Designing a Small Binder for a Phage Coil Protein

The target is a coil-containing protein, or possibly one domain of it, from an unclassified tailed phage of the Caudoviricetes. The site combines helical surface with loops near the end of the chain. The binder is a helical miniprotein of 77 residues.

Target sequence: MANNKTLHKAIERCDKRIAQAKNKKRWSRTWEDKDKADEAIKEQESKKLVLKQQIAFNVAVKHEQRIKKAKGTERVQTLDEVGQGRDSLGIDAPW

Starting binder: SDDDDEDETREGLRDFREMIPKFADLVVDAGGDVEAALEKYKDDPEKLAFLKNSIKNPLFLKRAKKAIAAKLAAKAS

This is the structural model for those sequences.
Amino acid sequence: MANNKTLHKAIERCDKRIAQAKNKKRWSRTWEDKDKADEAIKEQESKKLVLKQQIAFNVAVKHEQRIKKAKGTERVQTLDEVGQGRDSLGIDAPW
Amino acid sequence: SDDDDEDETREGLRDFREMIPKFADLVVDAGGDVEAALEKYKDDPEKLAFLKNSIKNPLFLKRAKKAIAAKLAAKAS
Repeated sequence: MANNKTLHKAIERCDKRIAQAKNKKRWSRTWEDKDKADEAIKEQESKKLVLKQQIAFNVAVKHEQRIKKAKGTERVQTLDEVGQGRDSLGIDAPW
Repeated sequence: SDDDDEDETREGLRDFREMIPKFADLVVDAGGDVEAALEKYKDDPEKLAFLKNSIKNPLFLKRAKKAIAAKLAAKAS
């Protein structure tokens, strides 16, 4: 199980590779090299999506566990309550 | 203290919440069944990965099912 600091570093590596591939595509003189750069970009964007999803899941699971541990003795906002202020950030909303 | 990761927690909870309607839309577009969505998007690596990872998280799936049901009810009527 990767912690969120490790996941953020992996995202930074993806961003670096995307920037490098975009620059390589800009200066490529063959369609093969342009296609290779495009494939690299697509691969890294897909990796980034999975990493971001995993971070969000880890945060939400940790937050829910904190709520359960504190229930009845210390008031911690539930996932429903975190977004219920003026910002309306409720996760349980039907939308 | 518990506030050391406040920015990461706030951002992560926002991302979690925003993924719920995205997941629900994909499922509703496939007819409202998660298995149908997996089949519909089997050739779309980003959507397929998003769907597969989402169903592995019981907390997310519980909330996503509520959103799917609400969207289906709105469309059926």

All structures and outcomes here are computed from predicted interfaces, not measured. Every substitution is in the binder, and each candidate is built on and compared with the best design so far.

Problem: What does L13T+P21S+A49L do to the starting design?

Solution: It brings a large predicted loss. In the first helix, binder Leu13 sits among target Val59, Ala60, His63, Leu79 and Val82, and binder Pro21 touches target Trp95. Binder Ala49, in the third helix, only grazes the site. Threonine may be too small and polar for leucine's largely greasy niche, but the candidate cannot be placed reliably, so its contacts cannot confirm this.

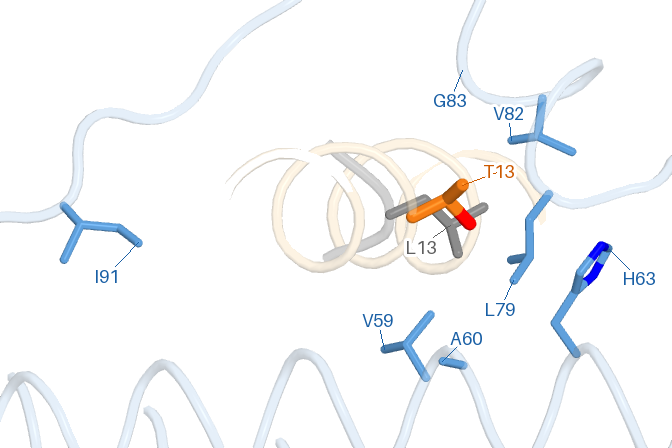
L13T near target Val59, Ala60, His63, Leu79 and Val82, with the old side chain gray, the new one orange and target residues blue. Throughout, dashed lines are the polar contacts of just the one model drawn; a bond that most other predictions lack is treated as absent in the text.

Problem: How does P21V+R63Y fare?

Solution: Predicted binding is improved. In the fourth helix, binder Arg63 touches target Leu79 and forms a salt bridge with Asp80. Tyrosine gives up the bridge but reaches target Trp95 as well as Leu79, while binder Val21 loses proline's contact with Trp95. A ring may suit these nonpolar neighbors, though neither substitution is tested alone. Both carry forward.

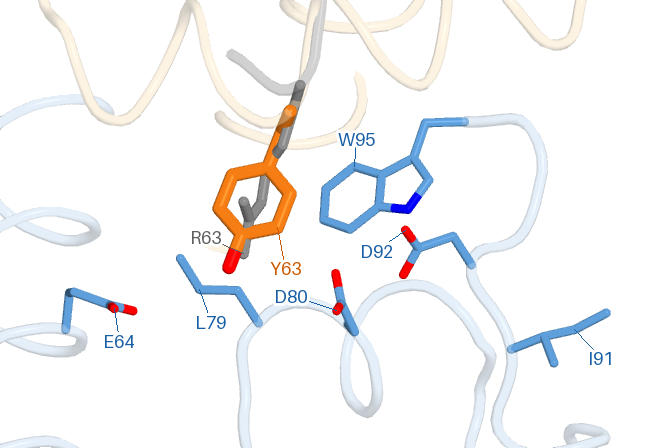
R63Y with target Leu79, Asp80 and Trp95.

Problem: What follows from E46M+F60W?

Solution: The candidate is a poorer predicted binder. In the third helix, binder Met46 adds target Glu45 and Ser46 to glutamate's contact with Leu49. In the fourth, binder Trp60 meets target Phe57, as phenylalanine does. Binder Phe16 loses that same ring, but the contacts give no clear explanation.

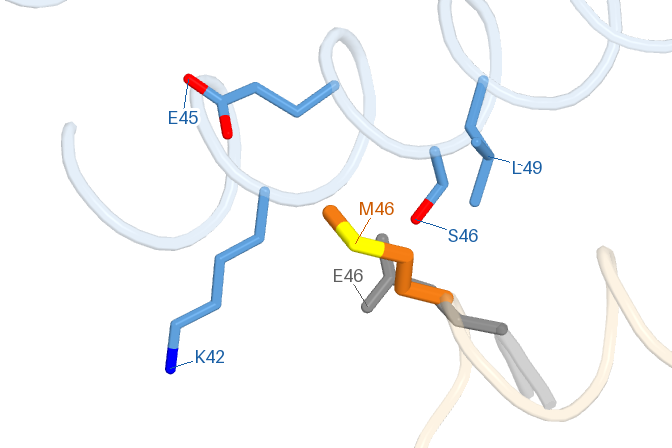
E46M with target Glu45, Ser46 and Leu49.

Problem: What about R17S+F50L+F60A?

Solution: Predicted binding is reduced. Binder Arg17 hydrogen-bonds to the backbone of target Gly83 and touches Trp95; serine does neither. Binder Leu50 loses phenylalanine's backbone hydrogen bond and close contact with target Gln53, although binder Ala60 still reaches target Phe57. Each side chain shrinks, probably leaving the site less covered.

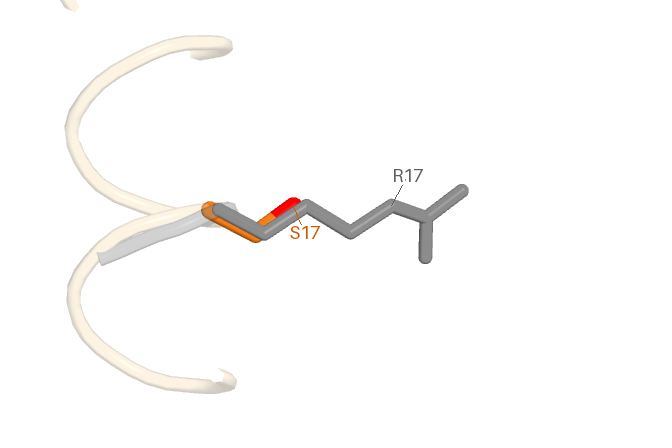
R17S, with the old binder laid onto the new pose and no target residue close enough to be drawn.

Problem: How does F16Y+V21Q+Y63R compare?

Solution: It is predicted to bind much more weakly. Binder Tyr16 keeps phenylalanine's neighbors, target Ala56, Phe57 and Ala60, but brings a hydroxyl to a nonpolar patch, which may be costly. Binder Gln21 gains a hydrogen bond to the target Gly83 backbone, and binder Arg63 regains target Asp80 while losing Trp95. Despite these polar links, the binder shifts, and its Leu13 and Leu59 both leave target Ala60.

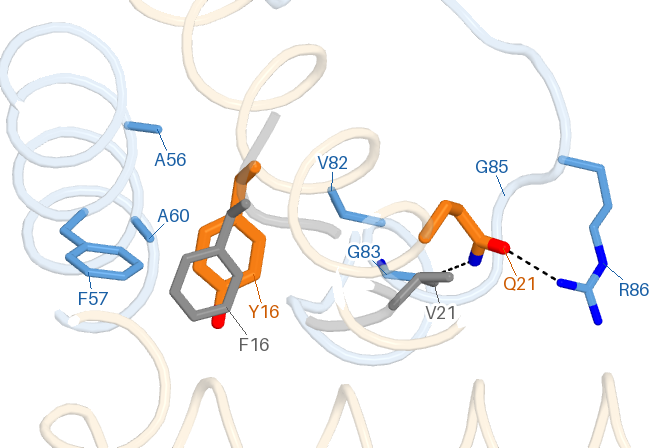
F16Y+V21Q with target Ala56, Phe57, Ala60 and Gly83.

Problem: What happens with E46M+N53F+F60W?

Solution: This is a predicted gain. Binder Asn53, in the third helix, only skims the surface, whereas phenylalanine lies against target Gln53, Gln54 and Phe57. The binder resettles, its Trp60 touching target Gln53 and Phe57 and its Met46 spanning target Glu45, Ser46 and Leu49. Since E46M+F60W without N53F is a predicted loss, N53F makes the difference in this background, probably by completing an aromatic cluster around target Phe57. All three carry forward.

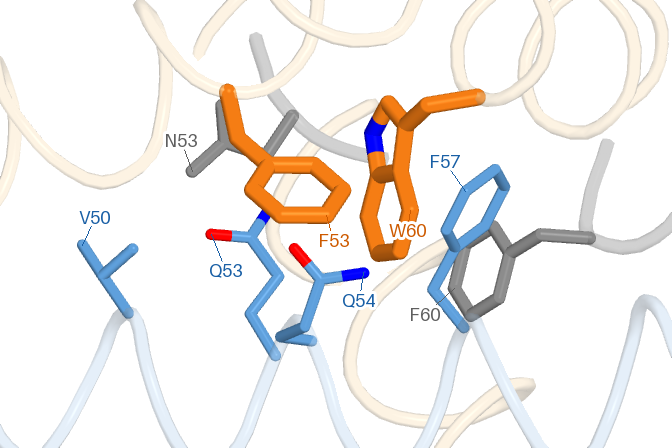
N53F+F60W with target Gln53, Gln54 and Phe57.

Problem: What is the effect of F50Q+F53L+Y63F?

Solution: Predicted binding is greatly reduced. Binder Gln50 keeps target Leu49 but loses Gln53, and binder Leu53 keeps only target Gln53. Binder Phe63 lies by target Leu79 and Asp80, whereas the tyrosine now touches Phe57. The binder moves and its Trp60 also leaves target Phe57, suggesting that the cluster has come apart.

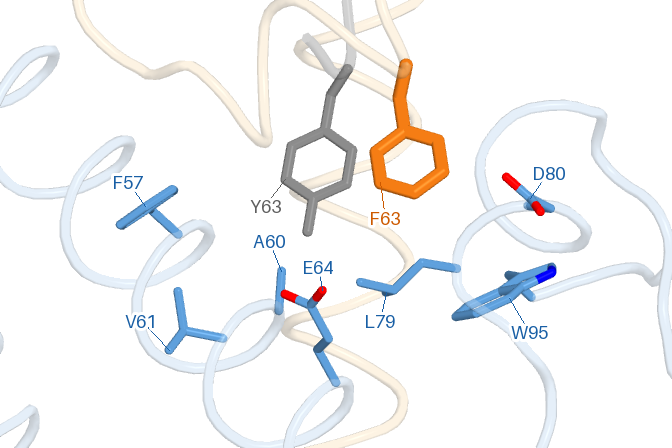
Y63F with target Phe57, Leu79 and Asp80.

Problem: What comes of E11K+V21D+K22M, all in the first helix?

Solution: The candidate is predicted to bind more tightly. Binder positions 11 and 21 make no lasting contact before or after. Binder Lys22 makes none either, but methionine reaches target Ala93 and Trp95. As the binder adjusts, its Asp15 meets target Ile91 and its Glu18 meets target Gly90. An uncharged, flexible side chain plausibly helps hold the target's tail, although the charge changes may contribute. All three carry forward.

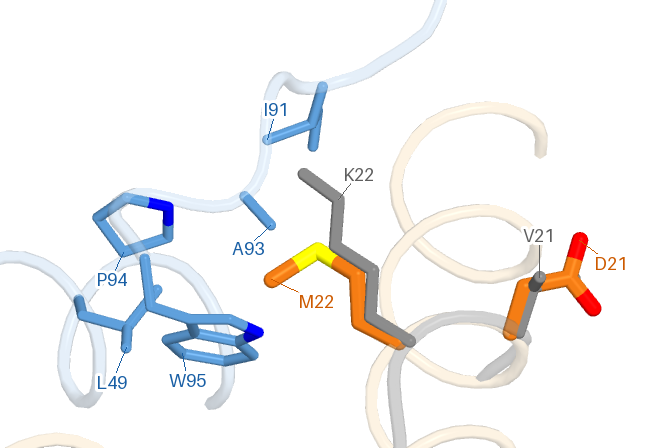
V21D+K22M with target Ile91, Ala93 and Trp95, the old binder laid onto the new pose.

Problem: How does D15A+K47I perform?

Solution: It is a poorer predicted binder. Binder Asp15 touches target Ile91 and binder Lys47 touches target Trp95, and both replacements lose these contacts. The binder shifts, also losing contacts with target Gly90 and Ala93. A charged residue can supply packing surface, so a greasier one need not fit better.

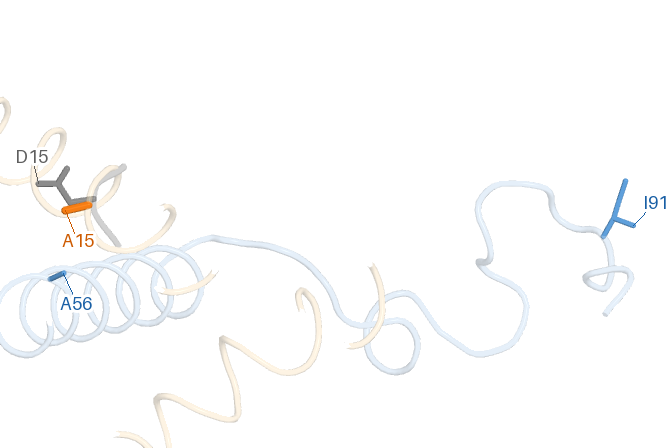
D15A with target Ala56 and Ile91.

Problem: What does T9I+M22K+W60F do?

Solution: The result is a large predicted loss. Binder Ile9 reaches target Val59 more fully than threonine, but binder Lys22 lets go of target Ala93 and Trp95. Binder Phe60 keeps target Phe57 without Gln53, and binder Leu59 and Tyr63 leave Phe57. Both tail and cluster appear to loosen.

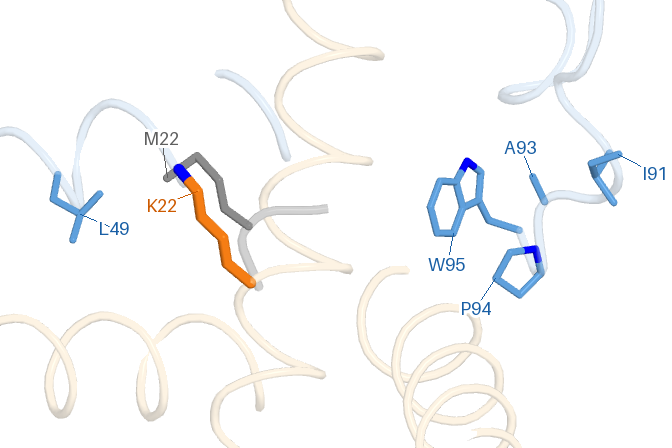
M22K with target Ala93, Pro94 and Trp95.

Problem: And P45E+F53N+W60F?

Solution: It is predicted to bind more weakly. Binder position 45 just brushes target Ser46 either way. Binder Asn53 hydrogen-bonds to target Gln53 but gives up Gln54 and Phe57, and binder Phe60 loses tryptophan's contact with target Gln53. The new bond apparently cannot replace the lost ring surface.

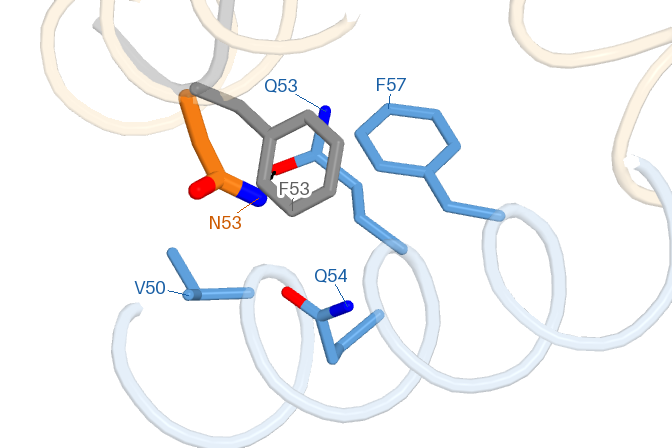
F53N with target Gln53, Gln54 and Phe57.

Problem: Where does R14N+F50L lead?

Solution: Predicted binding falls sharply. Binder Arg14 only grazes target Val82, and asparagine loses even that. Binder Leu50 keeps the packing and backbone hydrogen bond with target Gln53, but loses phenylalanine's contacts with Leu49 and Trp95. The larger ring may tie the target's helix to its tail, for the binder shifts and contacts with target Gly90 and Ile91 go too.

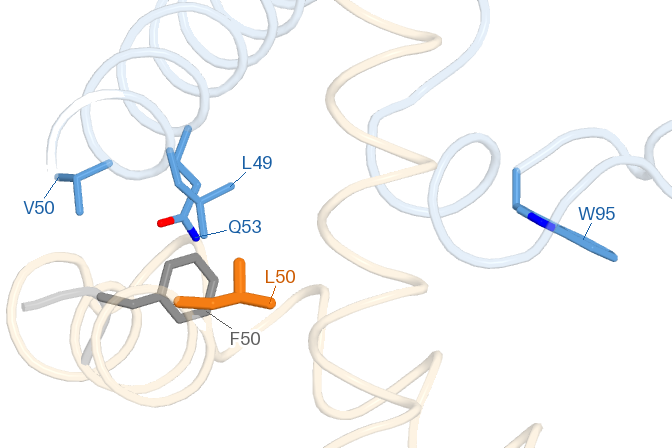
F50L with target Leu49, Gln53 and Trp95.

Problem: What is the outcome of R17Y+F53G?

Solution: The candidate is a much poorer predicted binder. Binder Tyr17 keeps arginine's contact with target Gly83 and adds hydrogen bonds to the backbone of Leu79 and Asp80. Binder Gly53, however, has no side chain to cover target Gln53, Gln54 and Phe57, and glycine tends to destabilize helices. Those costs probably outweigh the new bonds.

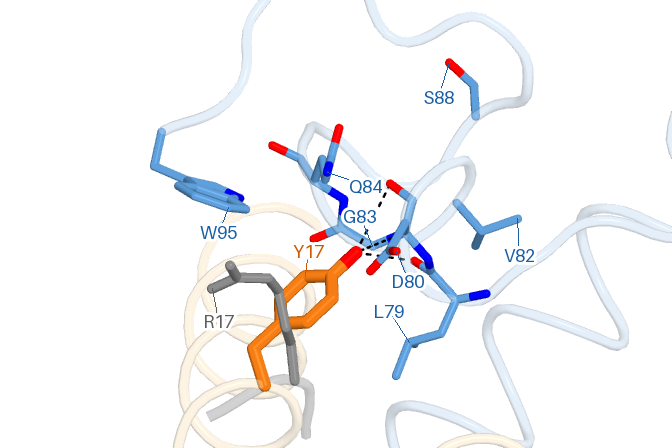
R17Y with target Leu79, Asp80 and Gly83.

Problem: How does D15I+R17S+W60T turn out?

Solution: It gives a large predicted loss. Binder Ile15 adds target Lys52 and Ala56 to aspartate's contact with Ile91. But binder Ser17 scarcely reaches target Gly83, and binder Thr60 loses target Gln53 and hardly meets Phe57. Shortening these two side chains probably costs more than isoleucine adds.

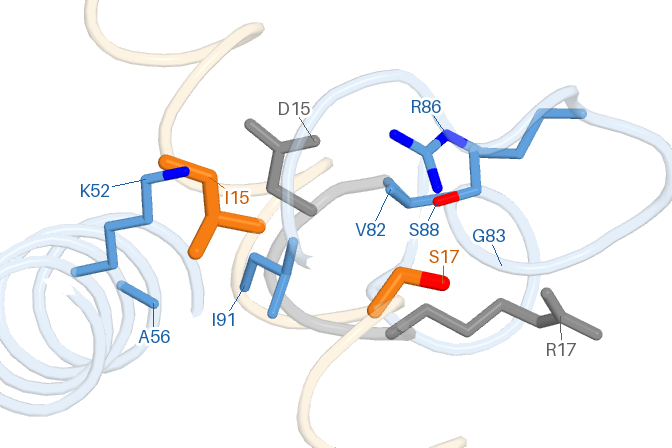
D15I+R17S with target Lys52, Ala56, Gly83 and Ile91.

Problem: What does F53N+W60F do on its own?

Solution: Predicted binding is reduced, as it is with P45E included, so that substitution is not needed for the loss. Binder Asn53 again trades broad packing for a hydrogen bond to target Gln53, and binder Phe60 touches only target Phe57. The larger aromatic pair is favored, though this comparison cannot separate its members.

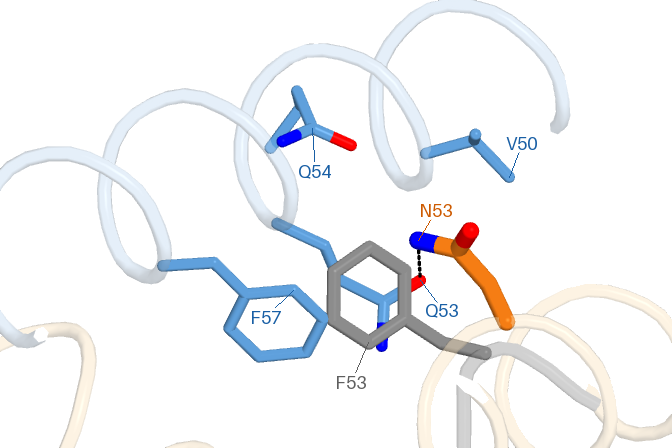
F53N with target Val50, Gln53, Gln54 and Phe57.

Problem: What results from A24V+M46E+W60F?

Solution: It is predicted to bind far more weakly. Binder position 24 stays off the interface. Binder Met46 by now touches target Glu45, Ser46, Leu49, Pro94 and Trp95, whereas glutamate meets only Lys42 and Ser46, perhaps because its charge suits the nonpolar neighbors poorly. Binder Phe60 again loses target Gln53.

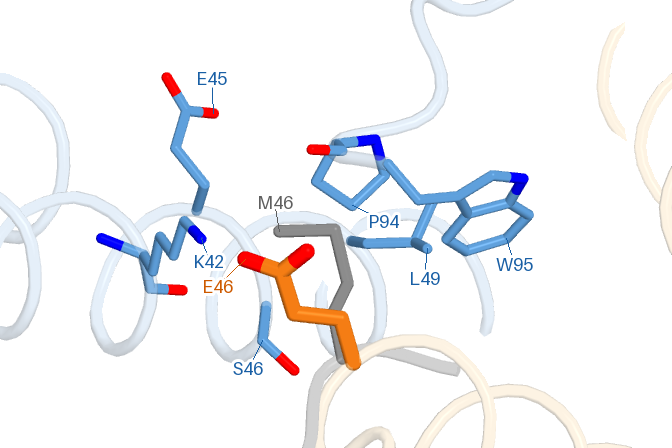
M46E with target Lys42, Ser46, Leu49, Pro94 and Trp95.

Problem: How does L13V+R14Y+L26Y compare?

Solution: Predicted binding is greatly reduced. Binder Val13 gains target Leu79 but loses leucine's contacts with Val59 and Ala60. Binder Tyr14 rests on target Val82, while binder Tyr26 loses leucine's contact with target Trp95. Contacts with target Gly90 and Ile91 also disappear, suggesting that the first helix holds the site less well.

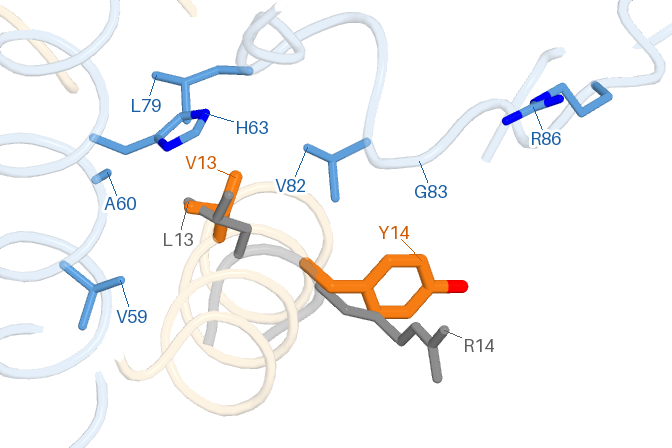
L13V+R14Y with target Val59, Ala60, His63, Leu79 and Val82.

Problem: What happens with D15V+K47Y+Y63W?

Solution: The candidate is a far poorer predicted binder, and it docks differently. Binder Val15 swaps target Ile91 for Lys52 and Ile55, and binder Tyr47 loses target Trp95. Binder Trp63 leaves target Phe57 and Leu79 for His63, Asp92 and Ala93. With so much rearranged, no single substitution can be blamed.

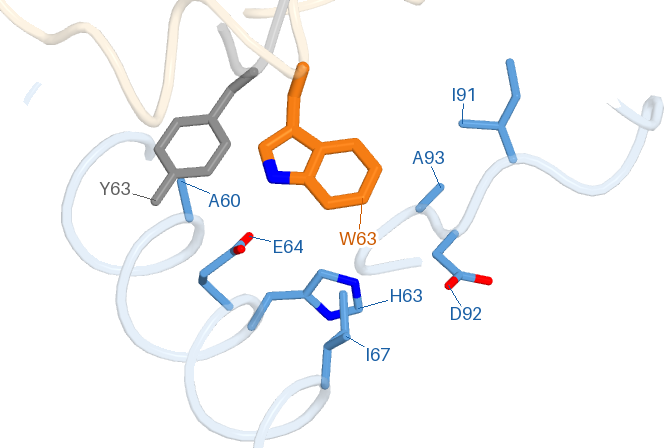
Y63W with target His63, Asp92 and Ala93, the old binder laid onto the new pose.

The best design overall differs from the start by E11K+P21D+K22M+E46M+N53F+F60W+R63Y. It is predicted to bind much more tightly, with a confidently modelled interface.

Final binder: SDDDDEDETRKGLRDFREMIDMFADLVVDAGGDVEAALEKYKDDPMKLAFLKFSIKNPLWLKYAKKAIAAKLAAKAS

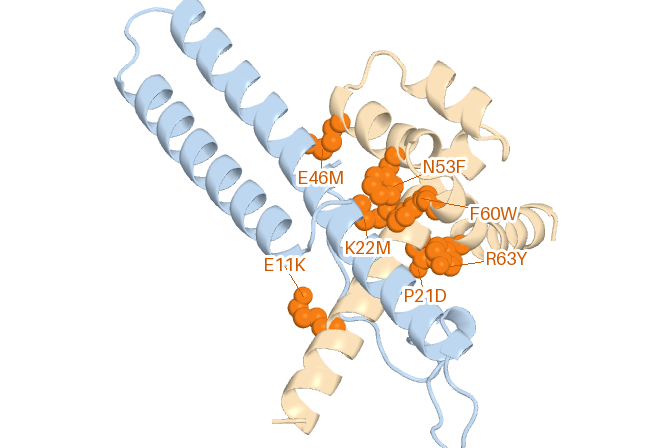
The whole final complex, with the target pale blue, the binder pale orange and side chains that differ from the start as orange spheres.

The predictions favor a binder that surrounds target Phe57 with rings: Phe16, Phe53, Trp60 and Tyr63, with Phe53 the best supported by a direct comparison. They favor leucine at binder position 13, against target Val59, Ala60, His63 and Val82, and the long Arg17 beside target Gly83. At the tail, they favor nonpolar Met22, Leu26, Met46 and Phe50 on the binder around target Trp95, the last two also reaching target Leu49. Binder Asp15 and Lys47 add contacts with target Ile91 and Trp95.

Although most evidence comes from combined substitutions, the predictions argue against shrinking the aromatic side chains, placing charges at binder positions 22 and 46, or trading broad packing for an isolated hydrogen bond or salt bridge.